Changing an antibody Fv against an unannotated Rhodoluna protein

The target is an unannotated protein from Rhodoluna: MPEPFRISHVVKAPIGVVWNAWTREEELLQWWGPAGLEMSYCAADVKPGGKFHYLMTNEPDANETFEMWGAFDYLEVEPQQRIVFVNYFSDENGGKTRHSMNPDWPLEVKSILTFVEDGDQTLLHLEGAPINAAPHEEELYFQNLESMRIGFGGTFAQLDEHLANALEN

The starting Fv, with VH and VL each numbered sequentially: VH: EVQLVQSGAEVKKPGASVKVSCKASGYDFTSHRMHWVRQAPGQGLEWIGGIKLRLKLKVYRRKFQGRVTMTADTSTSTVYMELSSLRSEDTAVYYCARLPTIGSSGVWGQGTLVTVSS VL: DVQVTQSPSSLSASVGDRVTITCRSSQSLLYIFLPDRLSWYLHKPGKAPQLLIYEASKRASGVPDRFSGSGSGTDFTLTISSLQPEDFATYYCMQKYEKIYTFGQGTKVEIK

Modelled complex:
Amino acid sequence: MPEPFRISHVVKAPIGVVWNAWTREEELLQWWGPAGLEMSYCAADVKPGGKFHYLMTNEPDANETFEMWGAFDYLEVEPQQRIVFVNYFSDENGGKTRHSMNPDWPLEVKSILTFVEDGDQTLLHLEGAPINAAPHEEELYFQNLESMRIGFGGTFAQLDEHLANALEN
Amino acid sequence: EVQLVQSGAEVKKPGASVKVSCKASGYDFTSHRMHWVRQAPGQGLEWIGGIKLRLKLKVYRRKFQGRVTMTADTSTSTVYMELSSLRSEDTAVYYCARLPTIGSSGVWGQGTLVTVSS
Amino acid sequence: DVQVTQSPSSLSASVGDRVTITCRSSQSLLYIFLPDRLSWYLHKPGKAPQLLIYEASKRASGVPDRFSGSGSGTDFTLTISSLQPEDFATYYCMQKYEKIYTFGQGTKVEIK
């Protein structure tokens, strides 16, 4: 079994602030998702058995409409320590779906997000691996680890922008 | 029709500051990021930085950090770029622009010539 | 830091020629769930830059069919299938990586 996907990021904010950014619906609405898209629907209940369901769209007045539905099913939520969830692409009703341009991408990815206090900063560790996946789906996942680092790099940049704006105001 | 209209040409002495304005029309001003790009004579295009208008969040290229300030006035749909401690190499045409995003092309202002000479 | 290199720096061509300009990024832009954020601009002195191509291969509105873009990841190409008199200009690729936009150094296309 290849090693899981791993990425780490230092957030220049206290752990309580970073925790709130990941666990409050009004916060997730502001920053979650890949760079270049905006969240146009957000329903989040961040607790064990809860769900985060969202729609990402491109900016208004675009030449073409782009939509990306997704969801997290939360398994563990340990305050200021860890969030464990299953993430997937979804339909508008929150049902699990495959990505239309990448249908062999694993339906479900289990992710572990760890929060570590480092002075007045917070260290985030994200680990992910496919679950309940066919061998060819696992192969596609592990062949694209660098692509996932690019995607999460953009997402973490949006988190940083969100928190930097909050700290200035 | 989306338009970006910039303030007029400026002549400044070294060490001074310049503030260029960019007035937007024809779209929801707060829904898009605004960027500034310059071109010095004989040089290529150079991105200076951008502002996310709804949050007034700013990102500047490292070269300009400490000398550039971008602000926005949502009541007049205007973005400003102020460049301080001007040098002769800051002589350039300065553009405001919406840069391409996913599914979307951008738009550019007409440019503002800033000349820095003693 | 991401480096963006265009090739060639300049070229001479005649009306009707096929012209190819390349752009190489030191960092892959590939994210399999989103388009590559690589654009091509045309720039003439005294005018604002004109967007030709965005998302590596999509023509901007009003851009003639002779302009096409291709490539992914680190290597991108702008092709002009039959050069016209109005196409003598300087061409730039531009990429976004994380929060930073970077232009290539430019390719000047001159009349032979």

All structures and binding effects described here are predicted rather than measured.

Trial 1. VH G103S + VL I32L changes two loops at once. VH G103 forms backbone-to-backbone hydrogen bonds with target N63 and E64, while VL I32 rests against target N102, W105, N144 and S147. With both changes, the predicted association with the target seems to deteriorate, so the starting Fv remains the parent sequence. The variant cannot be placed reliably on the target, and either change could be responsible.

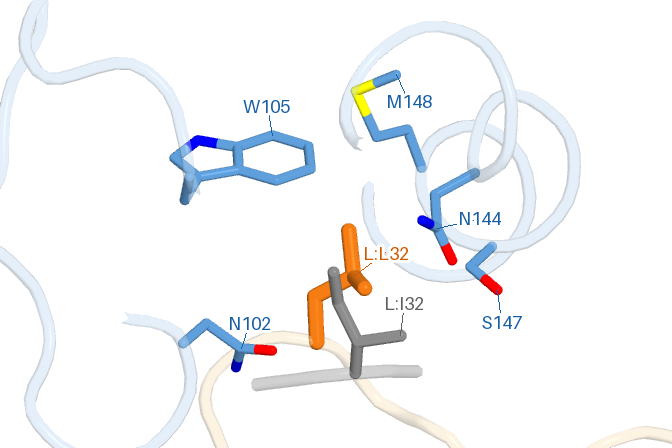
VL I32L, with the old side chain in gray, the new one in orange, and target N102, W105, N144, S147 and M148 in blue. The close-ups each come from a single predicted structure, whose polar contacts are dashed; the text follows the consensus of the predictions, so the two can differ.

Trial 2. VL Q27H replaces a CDR-L1 glutamine that only grazes target E146. One would expect this variant to bind about as tightly as the parent sequence. The histidine finds no lasting contact, suggesting that this position contributes little, and the change is not kept.

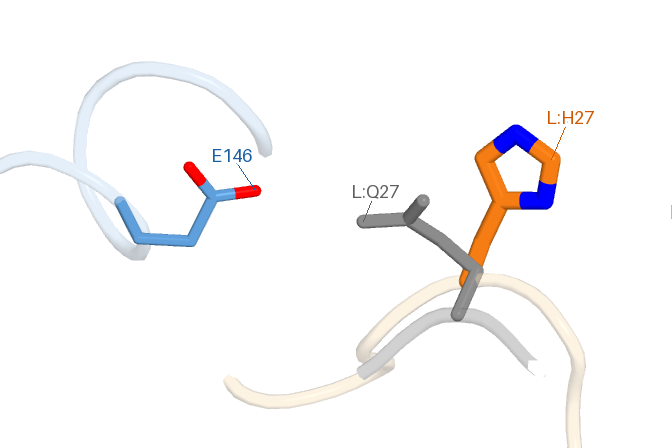
VL Q27H shown with target E146.

Trial 3. VH G103H puts a ring on the CDR-H3 glycine whose backbone pairs with target N63 and E64. With it in place, predicted binding is much weaker than for the parent sequence, and no dependable bound structure emerges. The loop may need glycine's small size or backbone freedom, which would also fit the loss in the variant carrying serine here.

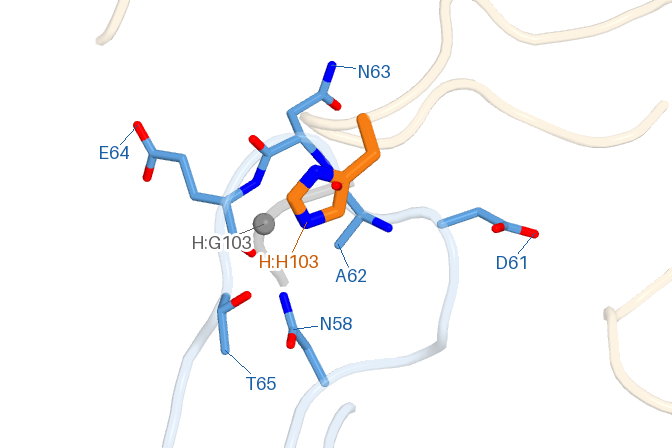
VH G103H, laid onto the parent sequence's pose, with target N58 and D61 through T65.

Trial 4. VL F33S replaces a CDR-L1 phenylalanine nestled among target F89, H99, N102 and W105. With this change, the modelled association seems to deteriorate sharply. The variant's position on the target is uncertain, but a small polar serine probably cannot cover the largely aromatic surface that the phenyl ring occupies.

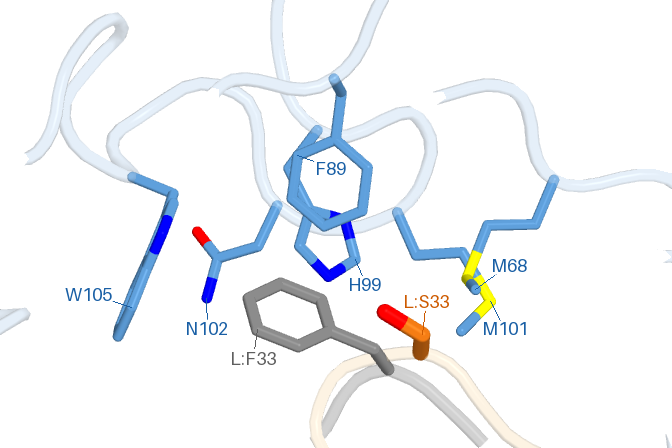
VL F33S among target M68, F89, H99, M101, N102 and W105.

Trial 5. VH L57R changes a CDR-H2 leucine lying against E161 and N165 on a target helix. One would expect this variant to bind far more tightly than the parent sequence, which it now replaces. The arginine forms a salt bridge with target E161, hydrogen-bonds to the backbone of target Q30, and also lies against target W31, H162 and N165. A long, positive side chain likely suits this spot because it can answer the glutamate's charge and reach a second helix. Nearby, VH L55 meets target Q30, while VH G103 loses its bond to target N63.

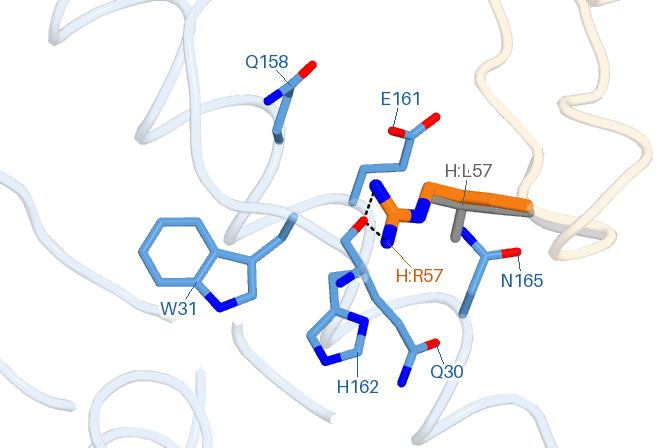
VH L57R, with the old binder laid onto the new pose, beside target Q30, W31, Q158, E161, H162 and N165.

Trial 6. VH L55Y enlarges the CDR-H2 residue that now touches target Q30. With tyrosine in place, computed binding is about the same as for the parent sequence, which keeps its leucine. The ring leans on the same glutamine and gains no other partner, so its extra bulk apparently adds little.

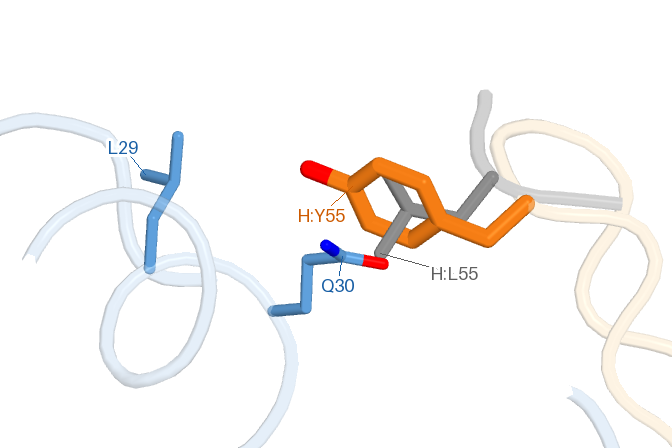
VH L55Y next to target L29 and Q30.

Trial 7. VL Y54F removes the hydroxyl from a framework tyrosine that just brushes target N63 and E64. With this change, the predicted association seems to deteriorate greatly. Phenylalanine holds no consistent target contact. Elsewhere, VH L55 and R57 stop packing against target Q30 and VH S104 loses its backbone bond to target D61, although VH G103 regains its bond to target N63. The hydroxyl may help position the loops, but the tyrosine's faint contacts do not explain so large a loss.

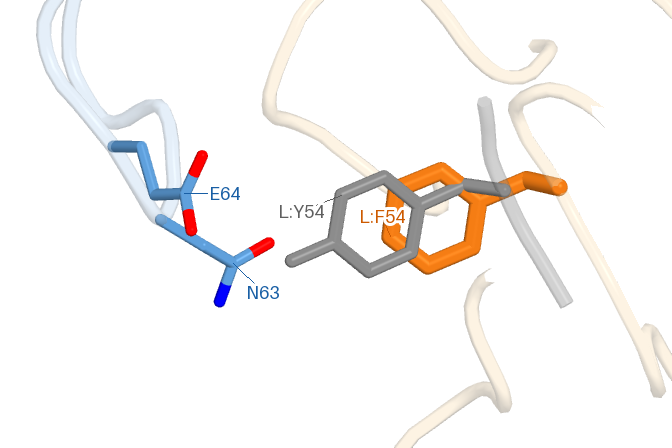
VL Y54F with target N63 and E64.

Trial 8. VH S104G trims a CDR-H3 serine that hydrogen-bonds to target D61 through its backbone and to target N63 through its side chain. One would expect the variant to bind about as tightly as the parent sequence, and it is not carried forward. Glycine keeps the backbone bond, and VH S105 gains a bond to the backbone of target A62, perhaps offsetting the missing hydroxyl.

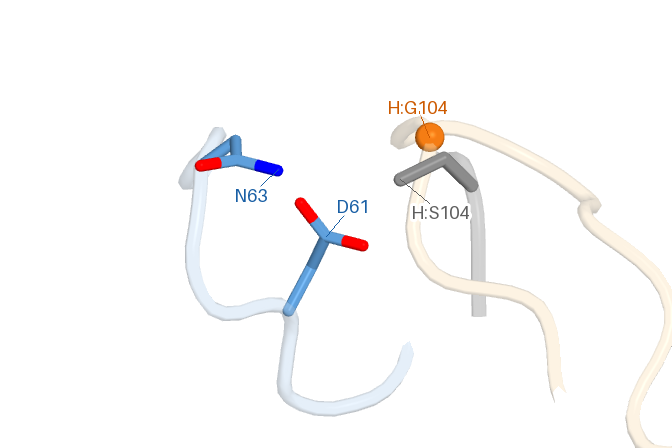
VH S104G beside target D61 and N63.

Trial 9. VH I102Y + VL E55R changes an isoleucine that fits against target L37, N58 and F66, and a glutamate close to the similarly charged target E64. With the pair in place, predicted binding is far weaker than for the parent sequence. VL R55 does form a salt bridge with target E64, but VH Y102 retains only target L37 and loses a backbone hydrogen bond to target N58. A poorly fitting tyrosine may outweigh the better charge match, though neither change is tested alone.

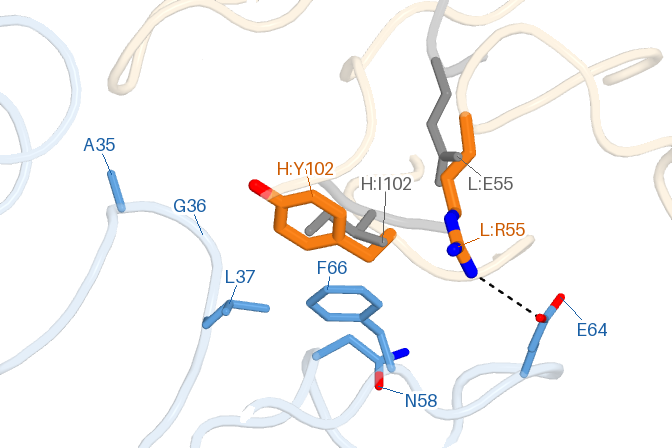
VH I102Y + VL E55R with target A35, G36, L37, N58, E64 and F66.

Trial 10. VL L30M + VL E98K replaces a leucine that skims target S147 and I150, and a glutamate resting on target G153 and G154. With these changes, the computed association seems to deteriorate severely. There is no trustworthy bound structure to show why. The charge reversal could unsettle CDR-L3 against the target helix, but the methionine cannot be ruled out.

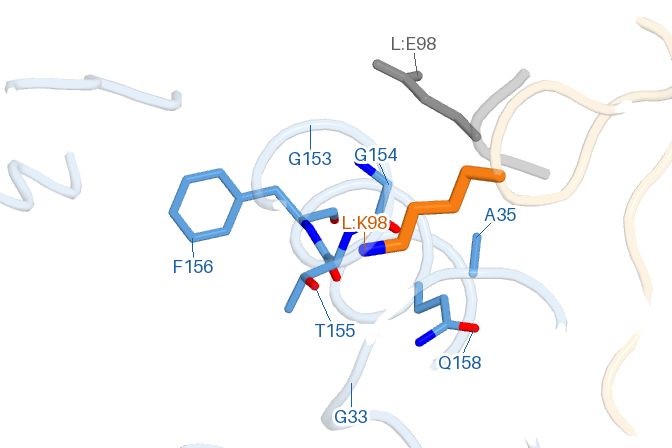
VL E98K, laid onto the parent sequence's pose, near target G33, A35, G153 through F156, and Q158.

Trial 11. VL I32Q puts an amide where isoleucine packs against target W105, N144 and S147, its backbone bonded to target N102 and S147. One would expect this variant to bind much more weakly than the parent sequence. It has no reliable placement on the target. The site probably prefers a nonpolar side chain, and the earlier leucine variant hints that shape matters too, although that trial includes a second change.

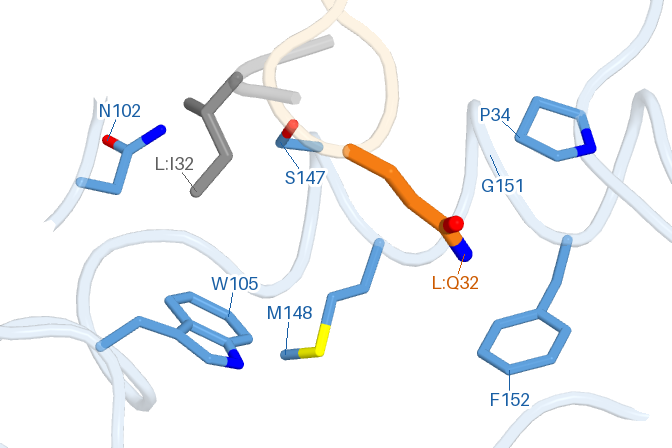
VL I32Q, laid onto the parent sequence's pose, among target P34, N102, W105, S147, M148, G151 and F152.

Trial 12. VL K96Y + VL K99N replaces two CDR-L3 lysines. The first lightly touches target A35 and G36, while the second lies along target A157 and Q158 and forms a salt bridge with target E161. With both in place, predicted binding is stronger, and this variant becomes the parent sequence. VL N99 hydrogen-bonds to target Q158 and E161, whereas VL Y96 has no settled contact. Since VH R57 already pairs with target E161, a neutral partner may serve better than another positive charge, but the gain cannot be assigned to either change.

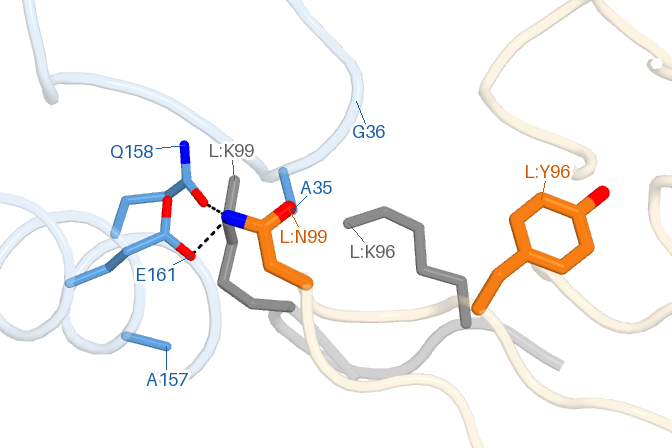
VL K96Y + VL K99N with target A35, G36, A157, Q158 and E161.

Trial 13. VH S31F + VL N99H changes a CDR-H1 serine touching target P60 and the asparagine bonded to target Q158 and E161. With this pair, the modelled association seems to hold, and the parent sequence stays as it is. Phenylalanine sits against the same proline, and histidine bonds to the same partners as asparagine. Both positions seem tolerant, although opposing effects could be cancelling.

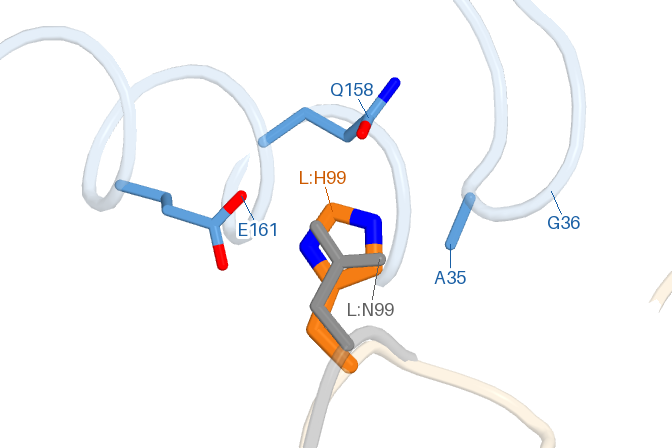
VL N99H shown with target A35, G36, Q158 and E161.

Trial 14. VH I102L moves the branch point of a side chain that contacts target G36, L37, N58 and F66. One would expect this variant to bind about as tightly as the parent sequence, so isoleucine stays. Leucine preserves the packing against target L37 and F66 and the backbone bond to target N58. Set beside the tyrosine variant, this suggests that a medium-sized aliphatic residue suits the site.

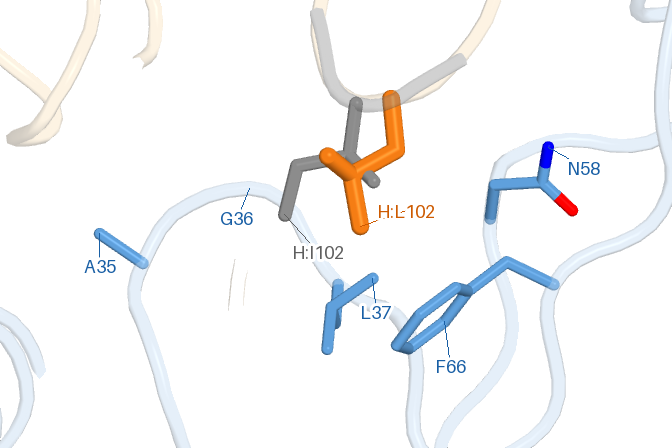
VH I102L beside target A35, G36, L37, N58 and F66.

Trial 15. VL L30S shortens the CDR-L1 leucine that skims target S147 and I150. With serine in place, predicted binding is stronger than for the parent sequence, and the change is kept. Serine touches those residues just as faintly, so its own contacts do not explain the gain. Elsewhere, VH R33 gains a hydrogen bond to the backbone of target G36, and VH T101 packs against that glycine. A smaller, polar residue may let the Fv settle differently, which the methionine tried earlier would be unlikely to do.

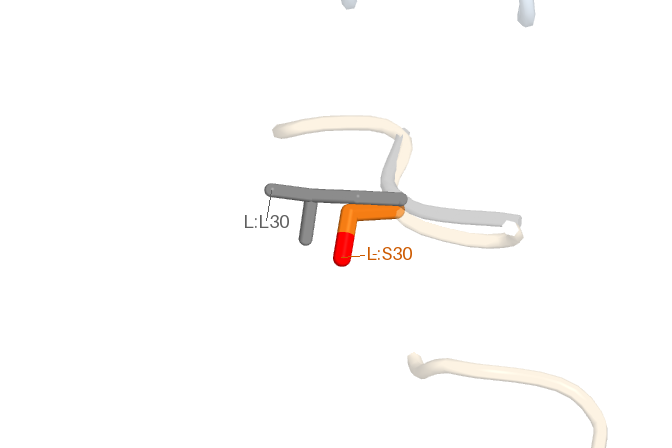
VL L30S, with no target residue close enough to be drawn.

The best design overall carries VH L57R + VL L30S + VL K96Y + VL K99N and is predicted to bind far better than the starting Fv: VH: EVQLVQSGAEVKKPGASVKVSCKASGYDFTSHRMHWVRQAPGQGLEWIGGIKLRLKRKVYRRKFQGRVTMTADTSTSTVYMELSSLRSEDTAVYYCARLPTIGSSGVWGQGTLVTVSS VL: DVQVTQSPSSLSASVGDRVTITCRSSQSLSYIFLPDRLSWYLHKPGKAPQLLIYEASKRASGVPDRFSGSGSGTDFTLTISSLQPEDFATYYCMQYYENIYTFGQGTKVEIK

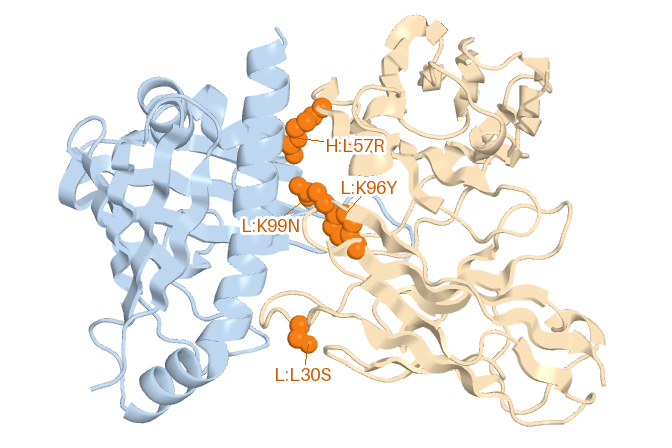
The final complex, with the target in pale blue, the binder in pale orange and the side chains that differ from the start as orange spheres.

Against this target, the predictions favor nonpolar anchors in CDR-L1 and CDR-H3. They point to an aromatic ring at VL 33 against target F89, H99 and W105, isoleucine at VL 32 beside target W105, and isoleucine or leucine at VH 102 against target L37 and F66. Around target Q158 and E161, they favor polar partners: arginine at VH 57 and a hydrogen-bonding asparagine or histidine at VL 99. Those VL 99 residues are only tested alongside VL Y96, which in the final model does contact target A35 and G36.

The predictions also favor a small serine at VL 30 and keeping VH G103 and VL Y54, even though none is a prominent contact in the final complex. They argue against polar replacements at VL 32 and 33, bulk at VH 103 and removing the hydroxyl at VL 54. Tyrosine at VH 102 and lysine at VL 98 also look worth avoiding, with less certainty because each is tested only together with another change.